The target here is a DUF934 domain-containing protein, from a family whose name marks it as a domain of unknown function, and the sequence shown may be only one domain of it. Its sequence is: MTESTTAGTRLWTPDGFREDEWTHAESAEALAGNGRFILPLQAFLGLDEDVRKSAKERLGVLLQPGDELDKITGLLDQLSLVALAFPAFNDGRSFSKGELLRARHHFKGAVRATGQVLVDQLPHMLRLGFDEFEVSNPVLLKRLEEGRTGGLPVYYQPAVEPEPKGPKYSWRRKRAGSE

The binder is a 94-residue minibinder built from three helices, and the first template is: GLEEAEKILEERLKQYKKGLLKLAKELNEEDIKEMYRHRKILFKNLYEYLKEYLEENGYLSKESIYEFKRFAKEIIKYFKIFYYKVLEIKRKNQ

Predicted complex (target, then binder):
């Protein structure tokens, strides 16, 4: 059995709202069906390595604030999405995990915020490297529908470099007239 | 208006102080420092959102913009002082 997102929740990215092709699932049995699934940490860790590798494009993991990032740092090439939970009374550990996934571990898949995503949190999450947002808060939904992501214009610019660690030795990247 | 925006900042401060007290017994010092680092940024972002809302709805004059900014700085200052007190208590209990 798969779990869908809560009614009224929309998936937002910096490129706008998108249809959410991912489903939060309670157990690995969901992989027997079609679709892309976000599993709780223990269900993800319980998969055989061969299953994780073969299902990589369909596989994400959900970490609660108390889940240790270290449990998946050696498995980041076997999944395509890390969802980080933001409960109403969050302690900031999910912010730190998102930052570490990008800055230390150079994870290239989606880093998704789930749970309570609020107007003051979004600019911070963007700066840390989150790029997918499950949004249900009415104030934030309205702001995002209007194309606003923060307060001042300077917060709309990527404070993080969009390509922080890309290779610099490609002849295509050194040509005059490229970005 | 302005009074309501100031109240929102005060309520957020109360929530964050309560959260720090609750979690200080369960989190190590590094996690408490990380929580403070993120919360400080969230305060600044909330201020920026409230300022924008007030400007868009005609609630701010030049004088009240200055006063709101000072109020927000005082809120952040109080949170910093409180954070150091929590760290002190944590270190004494270790």
């Amino acid at each position: 059995m798969t779990e869908s997102t809560t009614a009224g929740t929309r998936l937002w990215t910096p490129d706008g709202f998108r249809e959410d092709e991912w489903t939060h699932a309670e157990s690995a049995e969901a992989l027997a069906g079609n679709g892309r699934f976000i599993l709780p940490l223990q269900a993800f860790l319980g998969l055989d390595e061969d299953v994780r590798k073969s299902a990589k494009e369909r596989l994400g993991v959900l970490l609660q604030p108390g889940d240790e990032l270290d449990k998946i740092t050696g498995l980041l090439d076997q999944l395509s999405l890390v969802a980080l939970a933001f409960p109403a009374f969050n302690d900031g550990r999910s912010f730190s995990k998102g930052e570490l996934l990008r800055a230390r571990h150079h994870f290239k898949g989606a880093v998704r915020a789930t749970g309570q995503v609020l107007v003051d949190q979004l600019p911070h999450m963007l700066r840390l490297g989150f790029d997918e947002f499950e949004v249900s808060n009415p104030v934030l939904l309205k702001r995002l529908e209007e194309g606003r992501t923060g307060g001042l214009p300077v917060y709309y610019q990527p404070a993080v470099e969009p390509e922080p660690k890309g290779p610099k030795y490609s002849w295509r990247r050194k040509r005059a007239g490229s970005e | 208006g302005l009074e309501e925006a100031e109240k929102i900042l005060e309520e957020r401060l109360k929530q964050y102080k309560k959260g720090l007290l609750k979690l200080a017994k369960e989190l190590n010092e590094e996690d408490i420092k990380e929580m403070y680092r993120h919360r400080k940024i969230l305060f600044k972002n909330l201020y920026e959102y409230l300022k924008e809302y007030l400007e868009e709805n005609g609630y701010l004059s030049k004088e009240s913009i200055y006063e709101f900014k000072r109020f927000a700085k005082e809120i952040i200052k109080y949170f910093k002082i409180f954070y150091y007190k929590v760290l002190e208590i944590k270190r004494k209990n270790q």

Where does the binder sit? It covers a target loop running from Ala88 to Arg93, the helix just after it (Phe95, Ser96, Glu99), and a second patch from Leu118 through His124 to Leu128, with Val139 and Arg143 at one edge. The surface is mixed: Phe89 and Phe95 are greasy, Asp91, Glu99 and Asp120 are negative, and Arg93, Arg143 and nearby Arg148 are positive. In the starting model, binder helix 1 lies over the first loop, while helix 2 crosses both patches. All structures and binding changes described here are computed, and no measurement has confirmed them.

Does combining Y16W on helix 1 with I41L, Y49F and E52A on helix 2 make the binder–target association less stable? Yes, much less stable, by prediction, so the template stays. In the template, Tyr16 lightly touches the target's Asp120, Ile41 packs against His124, Tyr49 lies on Val119 and Arg143, and Glu52 forms salt bridges with Arg143 and Arg148. The variant has no reliable modelled placement, so its new contacts can't be read. One likely factor is E52A, which removes a negative charge facing two arginines.

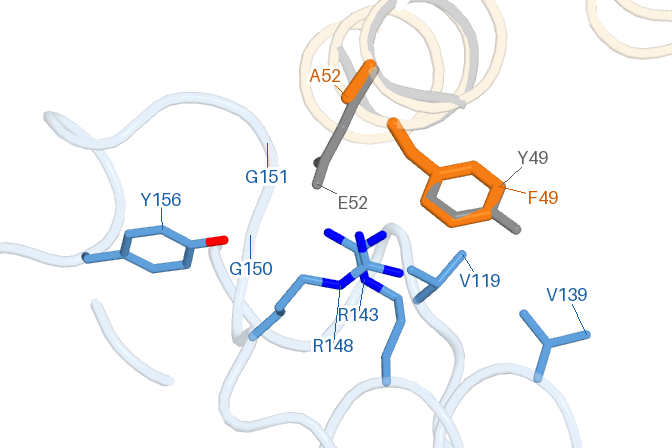
Y49F and E52A near target residues Val119, Val139, Arg143 and Arg148, with the variant laid onto the earlier design's pose: old side chains gray, new ones orange, target residues blue. Only one of the repeated predictions is pictured each time, with dashes for its possible hydrogen bonds; some don't hold up in repeat predictions, and the text doesn't count them.

If you tried K22W on helix 1 with E34R, L42M and E52D on helix 2, what outcome for binding would you anticipate? A steep decline is predicted, and the template is kept. Lys22 packs on Phe89, but Trp22 only grazes Asp91 and Arg93. Glu34 hydrogen-bonds to Ser96, which Arg34 merely brushes. Met42 still covers Phe95 and Gln121 but swaps His124 for Asp120, and Asp52 keeps Arg143 while losing Arg148. The binder also shifts, and its Arg37 loses a salt bridge with Glu99, a lost charge pairing that may contribute.

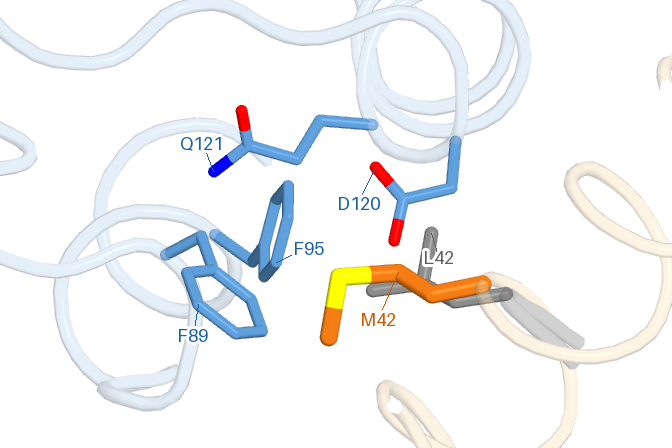
L42M near target residues Phe89, Phe95, Asp120 and Gln121, with the old binder laid onto the new pose.

Which direction does binding move with K22I on helix 1 plus I41Y, L42N and E56Y on helix 2? Sharply downward, the model predicts, leaving the template unchanged. There, Lys22 packs on Phe89, Ile41 on His124, and Leu42 on Phe95, Gln121 and His124, while Glu56 pairs with Arg148. No trustworthy arrangement emerges for the variant. L42N puts a polar side chain where a greasy one met Phe95, which may hurt, though the four changes can't be separated.

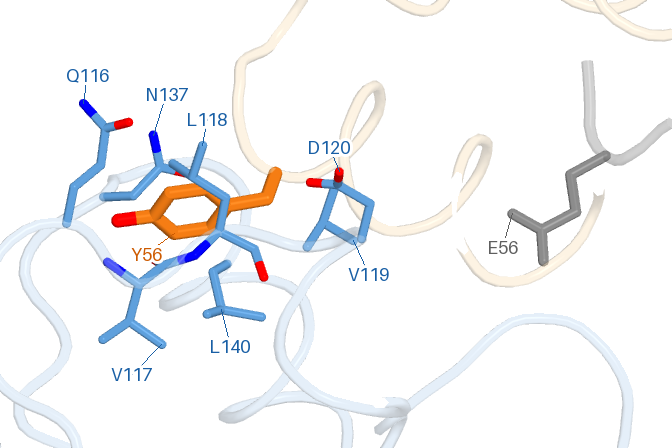
E56Y near target residues Leu118, Val119, Asp120, Asn137 and Leu140, with the variant laid onto the earlier design's pose.

Does the helix 2 trio E48D, E52A and E56D make the association less stable? Yes, it is predicted to be less stable, and the template holds. All three positions lie toward the far end of the helix, where Glu48 packs on Leu152, Glu52 pairs with Arg143 and Arg148, and Glu56 pairs with Arg148. In the shifted model, none of the three replacements keeps a lasting contact. Alanine has no charge to offer the arginines, and aspartate, though still negative, is shorter than glutamate; both may matter.

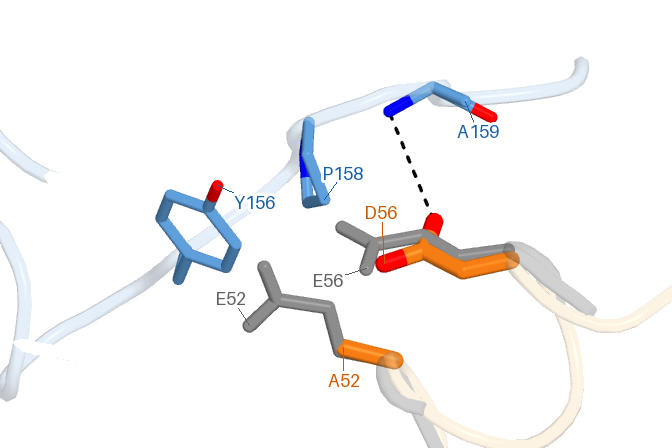
E52A and E56D near target residues Tyr156, Pro158 and Ala159, with the old binder laid onto the new pose.

If you tried K18R, K22A and L23F on helix 1 with R37Q on helix 2, what would you anticipate? A decline in predicted binding, so the template is retained. Position 18 goes from no steady contact to a light touch on Phe89, and Ala22 still packs there. Phe23 covers Phe89 and Asp91 as Leu23 does, and adds Asn90. Gln37, however, has no steady partner where Arg37 paired with Glu99. Losing that charge pairing may outweigh the extra packing, although the whole binder also shifts.

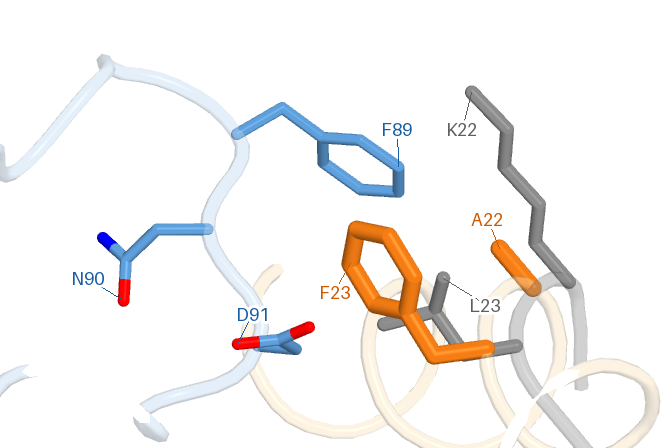
L23F and K22A near target residues Phe89, Asn90 and Asp91.

Which direction does binding move with G19F on helix 1 and I41Y, E48I and Y49W on helix 2? Downward by a wide margin, in the prediction, and the template remains. Gly19 only skims Phe89, Ile41 packs on His124, Glu48 on Leu152, and Tyr49 on Val119 and Arg143. The model can't place this variant with any assurance. Three of the changes bring in larger aromatic side chains, so crowding is a plausible cause, but not one the contacts can show.

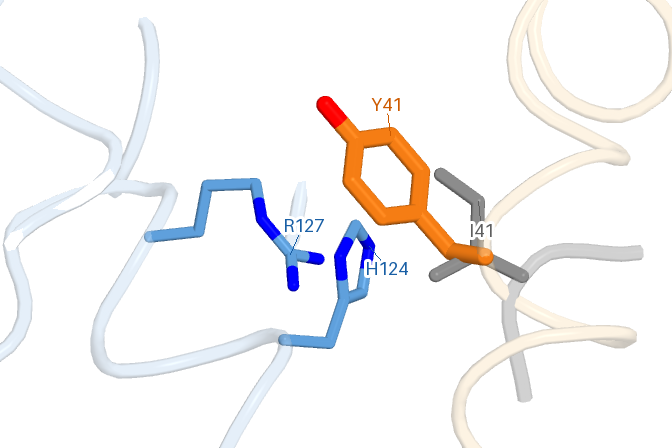
I41Y near target residues His124 and Arg127, with the variant laid onto the earlier design's pose.

Does L23Y on helix 1, together with R39H on helix 2 and I65E on helix 3, make the association less stable? No, it is predicted to become more stable, and this variant becomes the new template. Leu23 packs on Phe89 and Asp91; Tyr23 hydrogen-bonds to Asp91 and packs on it and Arg93. Arg39 hydrogen-bonds to the backbone of Asn90, whereas His39 packs on Asn90 and bonds to the backbone of Gly92. Position 65 has no steady contact either way. Tyrosine's hydroxyl may suit this polar loop better than leucine. The shift also brings Arg12 and Gln15 onto Phe89, so the credit is shared.

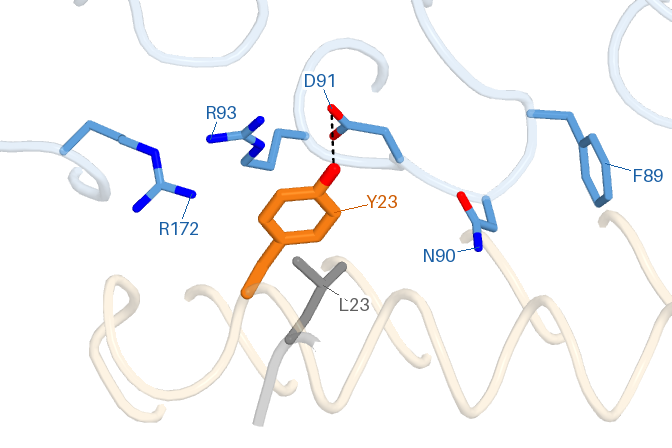
L23Y near target residues Phe89, Asn90, Asp91, Arg93 and Arg172.

If you tried Y16T on helix 1 with H38G and E56I on helix 2, what would you anticipate? A large predicted decline; the template stays in place. Its Tyr16 packs on Phe89 and hydrogen-bonds to Asp120, but Thr16 reaches nothing steadily. His38 packs on Phe95, His124 and Leu128 and hydrogen-bonds to Ser96 and His124, while Gly38 only brushes Gly92, Phe95 and Ser96. Ile56 loses the pairing with Arg148. Glycine has no side chain to fill the space of histidine, a likely contributor, and the binder settles in a different pose.

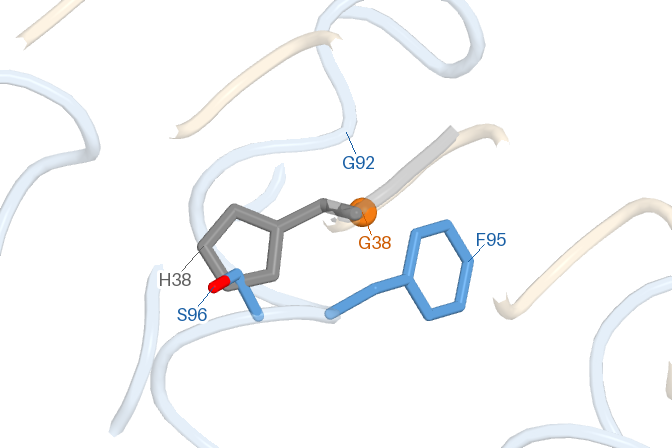
H38G near target residues Gly92, Phe95 and Ser96, with the old binder laid onto the new pose.

Which direction does binding move with E26D on helix 1, N28S in the following loop, and D31E and M35V on helix 2? Downward, as predicted, so the template is unchanged. Glu26 pairs with Arg93, but Asp26 finds no steady partner in this model. Positions 28 and 31 are idle before and after. Met35 packs on Gly92 and Arg93, while the smaller Val35 packs on Asp91. The binder shifts, and Arg12 and Gln15 lose their hold on Phe89, which may account for part of the drop.

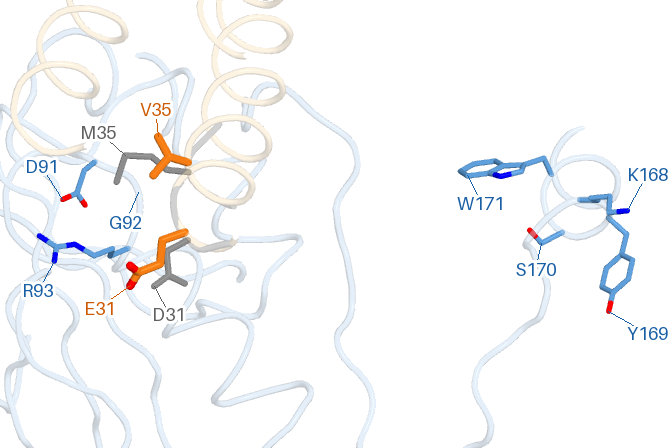
M35V and D31E near target residues Asp91, Gly92, Arg93 and Lys168 through Trp171.

Does N28Y in the loop, with I41N, L46A and E56Y on helix 2, make the association less stable? Yes, far less stable, by prediction, and the template carries on. Tyr28 gains no steady contact. Asn41 still packs on His124, and Ala46 keeps only a faint touch on Asp120, having lost Val119. Tyr56 trades the salt bridge with Arg148 for a glancing contact with Leu152 and Pro153. Elsewhere, Tyr16 loses its hydrogen bond to Asp120 and His38 its packing on His124. The uncharged Tyr56 can't replace glutamate's pairing, which may be part of the story.

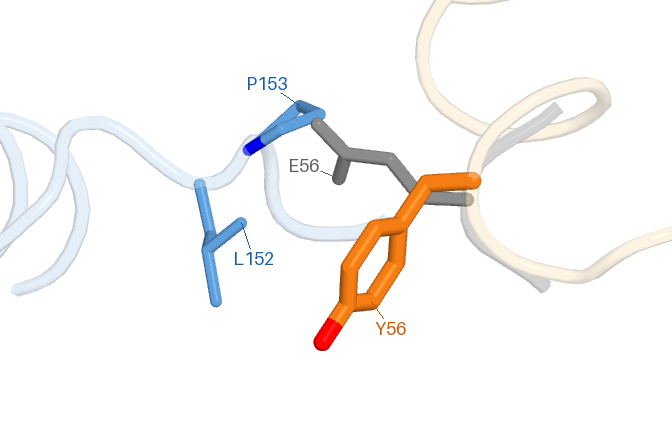
E56Y near target residues Leu152 and Pro153, with the old binder laid onto the new pose.

If you tried Y23H on helix 1 with D31Q, E34G and E52R on helix 2, what would you anticipate? A decline is expected from the model, and the template is kept. His23 still packs on Arg93 but drops Asp91. Position 31 stays idle. Gly34 removes a negative charge that sits close to Glu99, a change that might look helpful alone. Arg52, though, packs on Gly151 instead of pairing with Arg143 and Arg148. A positive side chain near two arginines probably repels them.

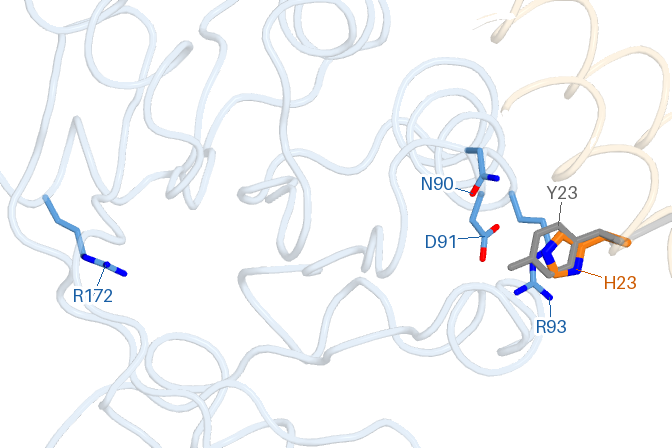
Y23H near target residues Asn90, Asp91, Arg93 and Arg172.

Which direction does binding move with E26D on helix 1 and D31E, L42A and E56V on helix 2? Upward, the prediction says, and this variant takes over as the template. Asp26 keeps the salt bridge with Arg93, and position 31 remains without contact. Leu42 packs on Phe95, Asp120, Gln121 and His124, but Ala42 touches only Asp120. Val56 gives up Arg148. Tyr16 gains packing on Asn90 and Asp120, and His39 gains a hydrogen bond to the backbone of Asn90, while Tyr23 loses its hydrogen bond to Asp91. The contacts don't clearly explain the gain, and no single change can claim it.

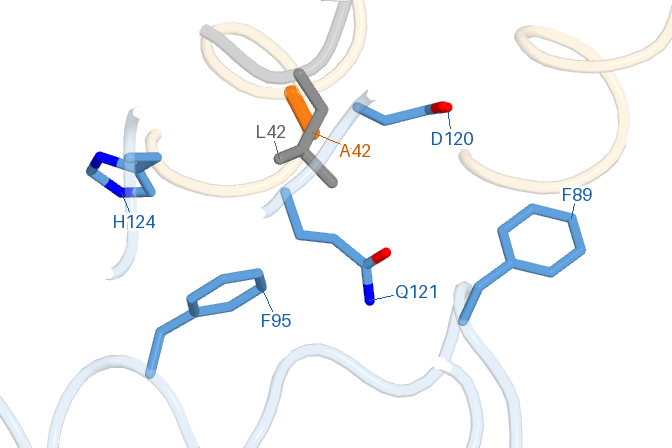
L42A near target residues Phe89, Phe95, Asp120, Gln121 and His124.

Does the helix 2 set E34Q, H38F, L46D and E52D make the association less stable? Yes, a great deal less, according to the prediction, so the template stands. Glu34 sits near the like-charged Glu99, His38 packs on Phe95, His124 and Leu128 while hydrogen-bonding to Ser96 and His124, Leu46 packs on Asp120, and Glu52 pairs with Arg143. The variant's modelled position is too uncertain to interpret. L46D sets a negative charge against Asp120, so repulsion is a reasonable suspect.

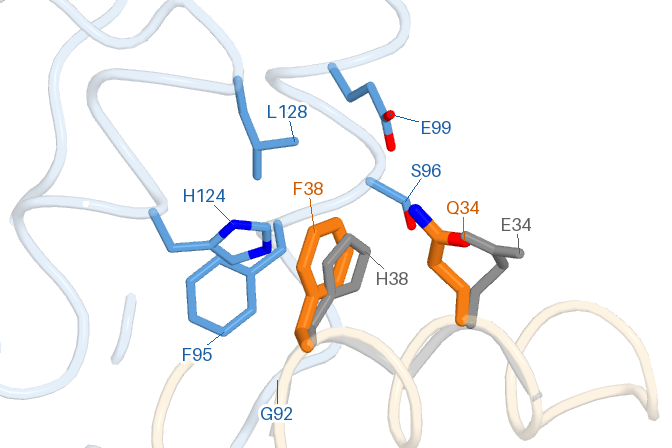
H38F and E34Q near target residues Gly92, Phe95, Ser96, Glu99, His124 and Leu128, with the variant laid onto the earlier design's pose.

If you tried R37E, H38Y, E52S and E55F, all on helix 2, what would you anticipate? A severe decline, by prediction, with the template left as it is. Arg37 pairs with Glu99, His38 holds the Phe95, Ser96 and His124 pocket, Glu52 pairs with Arg143, and Glu55 has no steady contact. Again the model offers no dependable placement. R37E turns an attraction to Glu99 into a likely repulsion, but the other changes may contribute too.

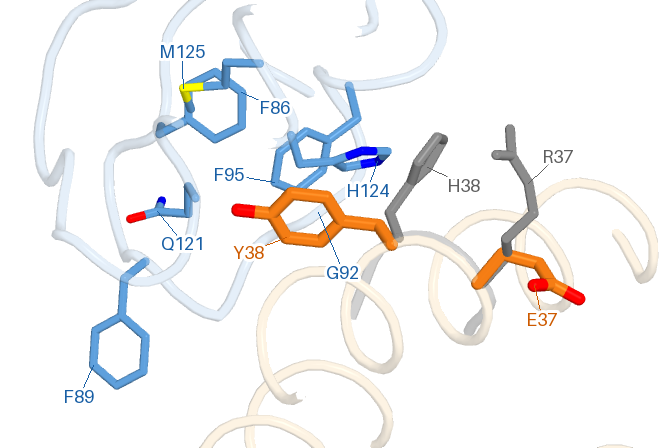
H38Y and R37E near target residues Phe86, Phe89, Gly92, Phe95, Gln121, His124 and Met125, with the variant laid onto the earlier design's pose.

Which direction does binding move with Y23H on helix 1, M35D on helix 2 and R70K on helix 3? Downward, in the model's estimate, and the template is retained. Tyr23 packs on Asp91 and Arg93; His23 hydrogen-bonds to both and still packs on Arg93. Met35 packs on Gly92, whereas Asp35 hydrogen-bonds to its backbone. Position 70 is idle throughout. Those new bonds look favorable, but Asp26 loses its salt bridge with Arg93, and His39 its bond to the backbone of Asn90. These losses may outweigh the gains.

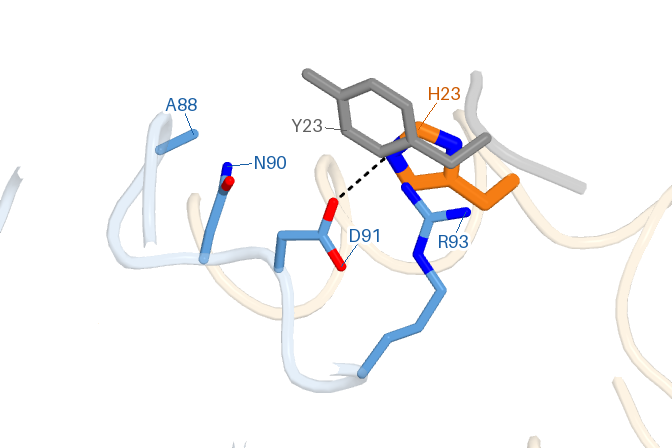
Y23H near target residues Ala88, Asn90, Asp91 and Arg93.

Does Y16F on helix 1, with M35H and Y49A on helix 2 and E65I on helix 3, make the association less stable? Yes, markedly less stable, the prediction indicates, and the template is not replaced. Phe16 still packs on Phe89 and Asn90 but loses both packing on and a hydrogen bond to Asp120. His35 stays on Gly92 and adds a bond to its backbone. Ala49 abandons Val119, Val139 and Arg143, and position 65 stays idle. Phenylalanine lacks the hydroxyl needed for tyrosine's hydrogen bond, a probable part of the loss.

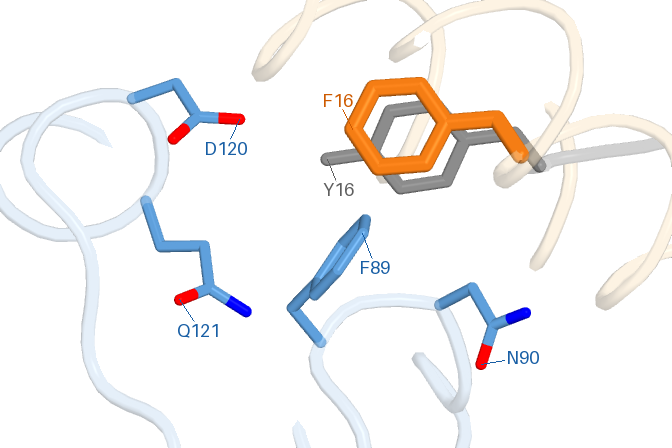
Y16F near target residues Phe89, Asn90, Asp120 and Gln121.

Which design is best overall? It is the template formed by E26D, D31E, L42A and E56V on top of L23Y, R39H and I65E, predicted to bind far better than the starting design: GLEEAEKILEERLKQYKKGLLKYAKDLNEEEIKEMYRHHKIAFKNLYEYLKEYLEVNGYLSKESEYEFKRFAKEIIKYFKIFYYKVLEIKRKNQ

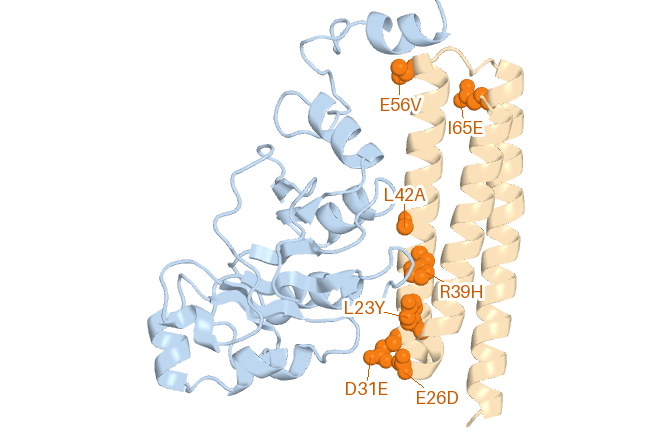
The whole final complex, with the target pale blue, the binder pale orange, and the side chains that differ from the start shown as orange spheres.

What, then, does this target want from a binder? Over the first loop, the predictions favor aromatic side chains that can also hydrogen-bond. Tyr16 meets Phe89, Asn90 and Asp120, and variants with tryptophan, threonine or phenylalanine there all fare much worse. Tyr23 meets Asp91 and Arg93; phenylalanine and histidine both appear in weaker variants. His39 suits Asn90 and Gly92 in the model.

Charge should complement charge: Arg12 faces Asp120, Arg37 faces Glu99, Asp26 faces Arg93, and Glu52 faces Arg143. Neutral or reversed replacements at 37 and 52 occur only in losing variants, and so does the shorter aspartate at 52. Position 56 is more forgiving, since valine appears in the best design.

At the center, the predictions favor keeping His38, which both packs and hydrogen-bonds; glycine, phenylalanine and tyrosine all accompany large losses. Ile41 and Tyr49 are also best left alone, as is Met35. Position 42 accepts a small alanine, while methionine and asparagine fall in losing sets. Asn45, which hydrogen-bonds to the backbone of Asp120, is never varied, so its importance is untested.

What is best avoided? Like charges against Glu99 or the arginines, and the loss of side chains that fill the center. Because every variant combines several changes, these are leanings rather than proofs about any single residue.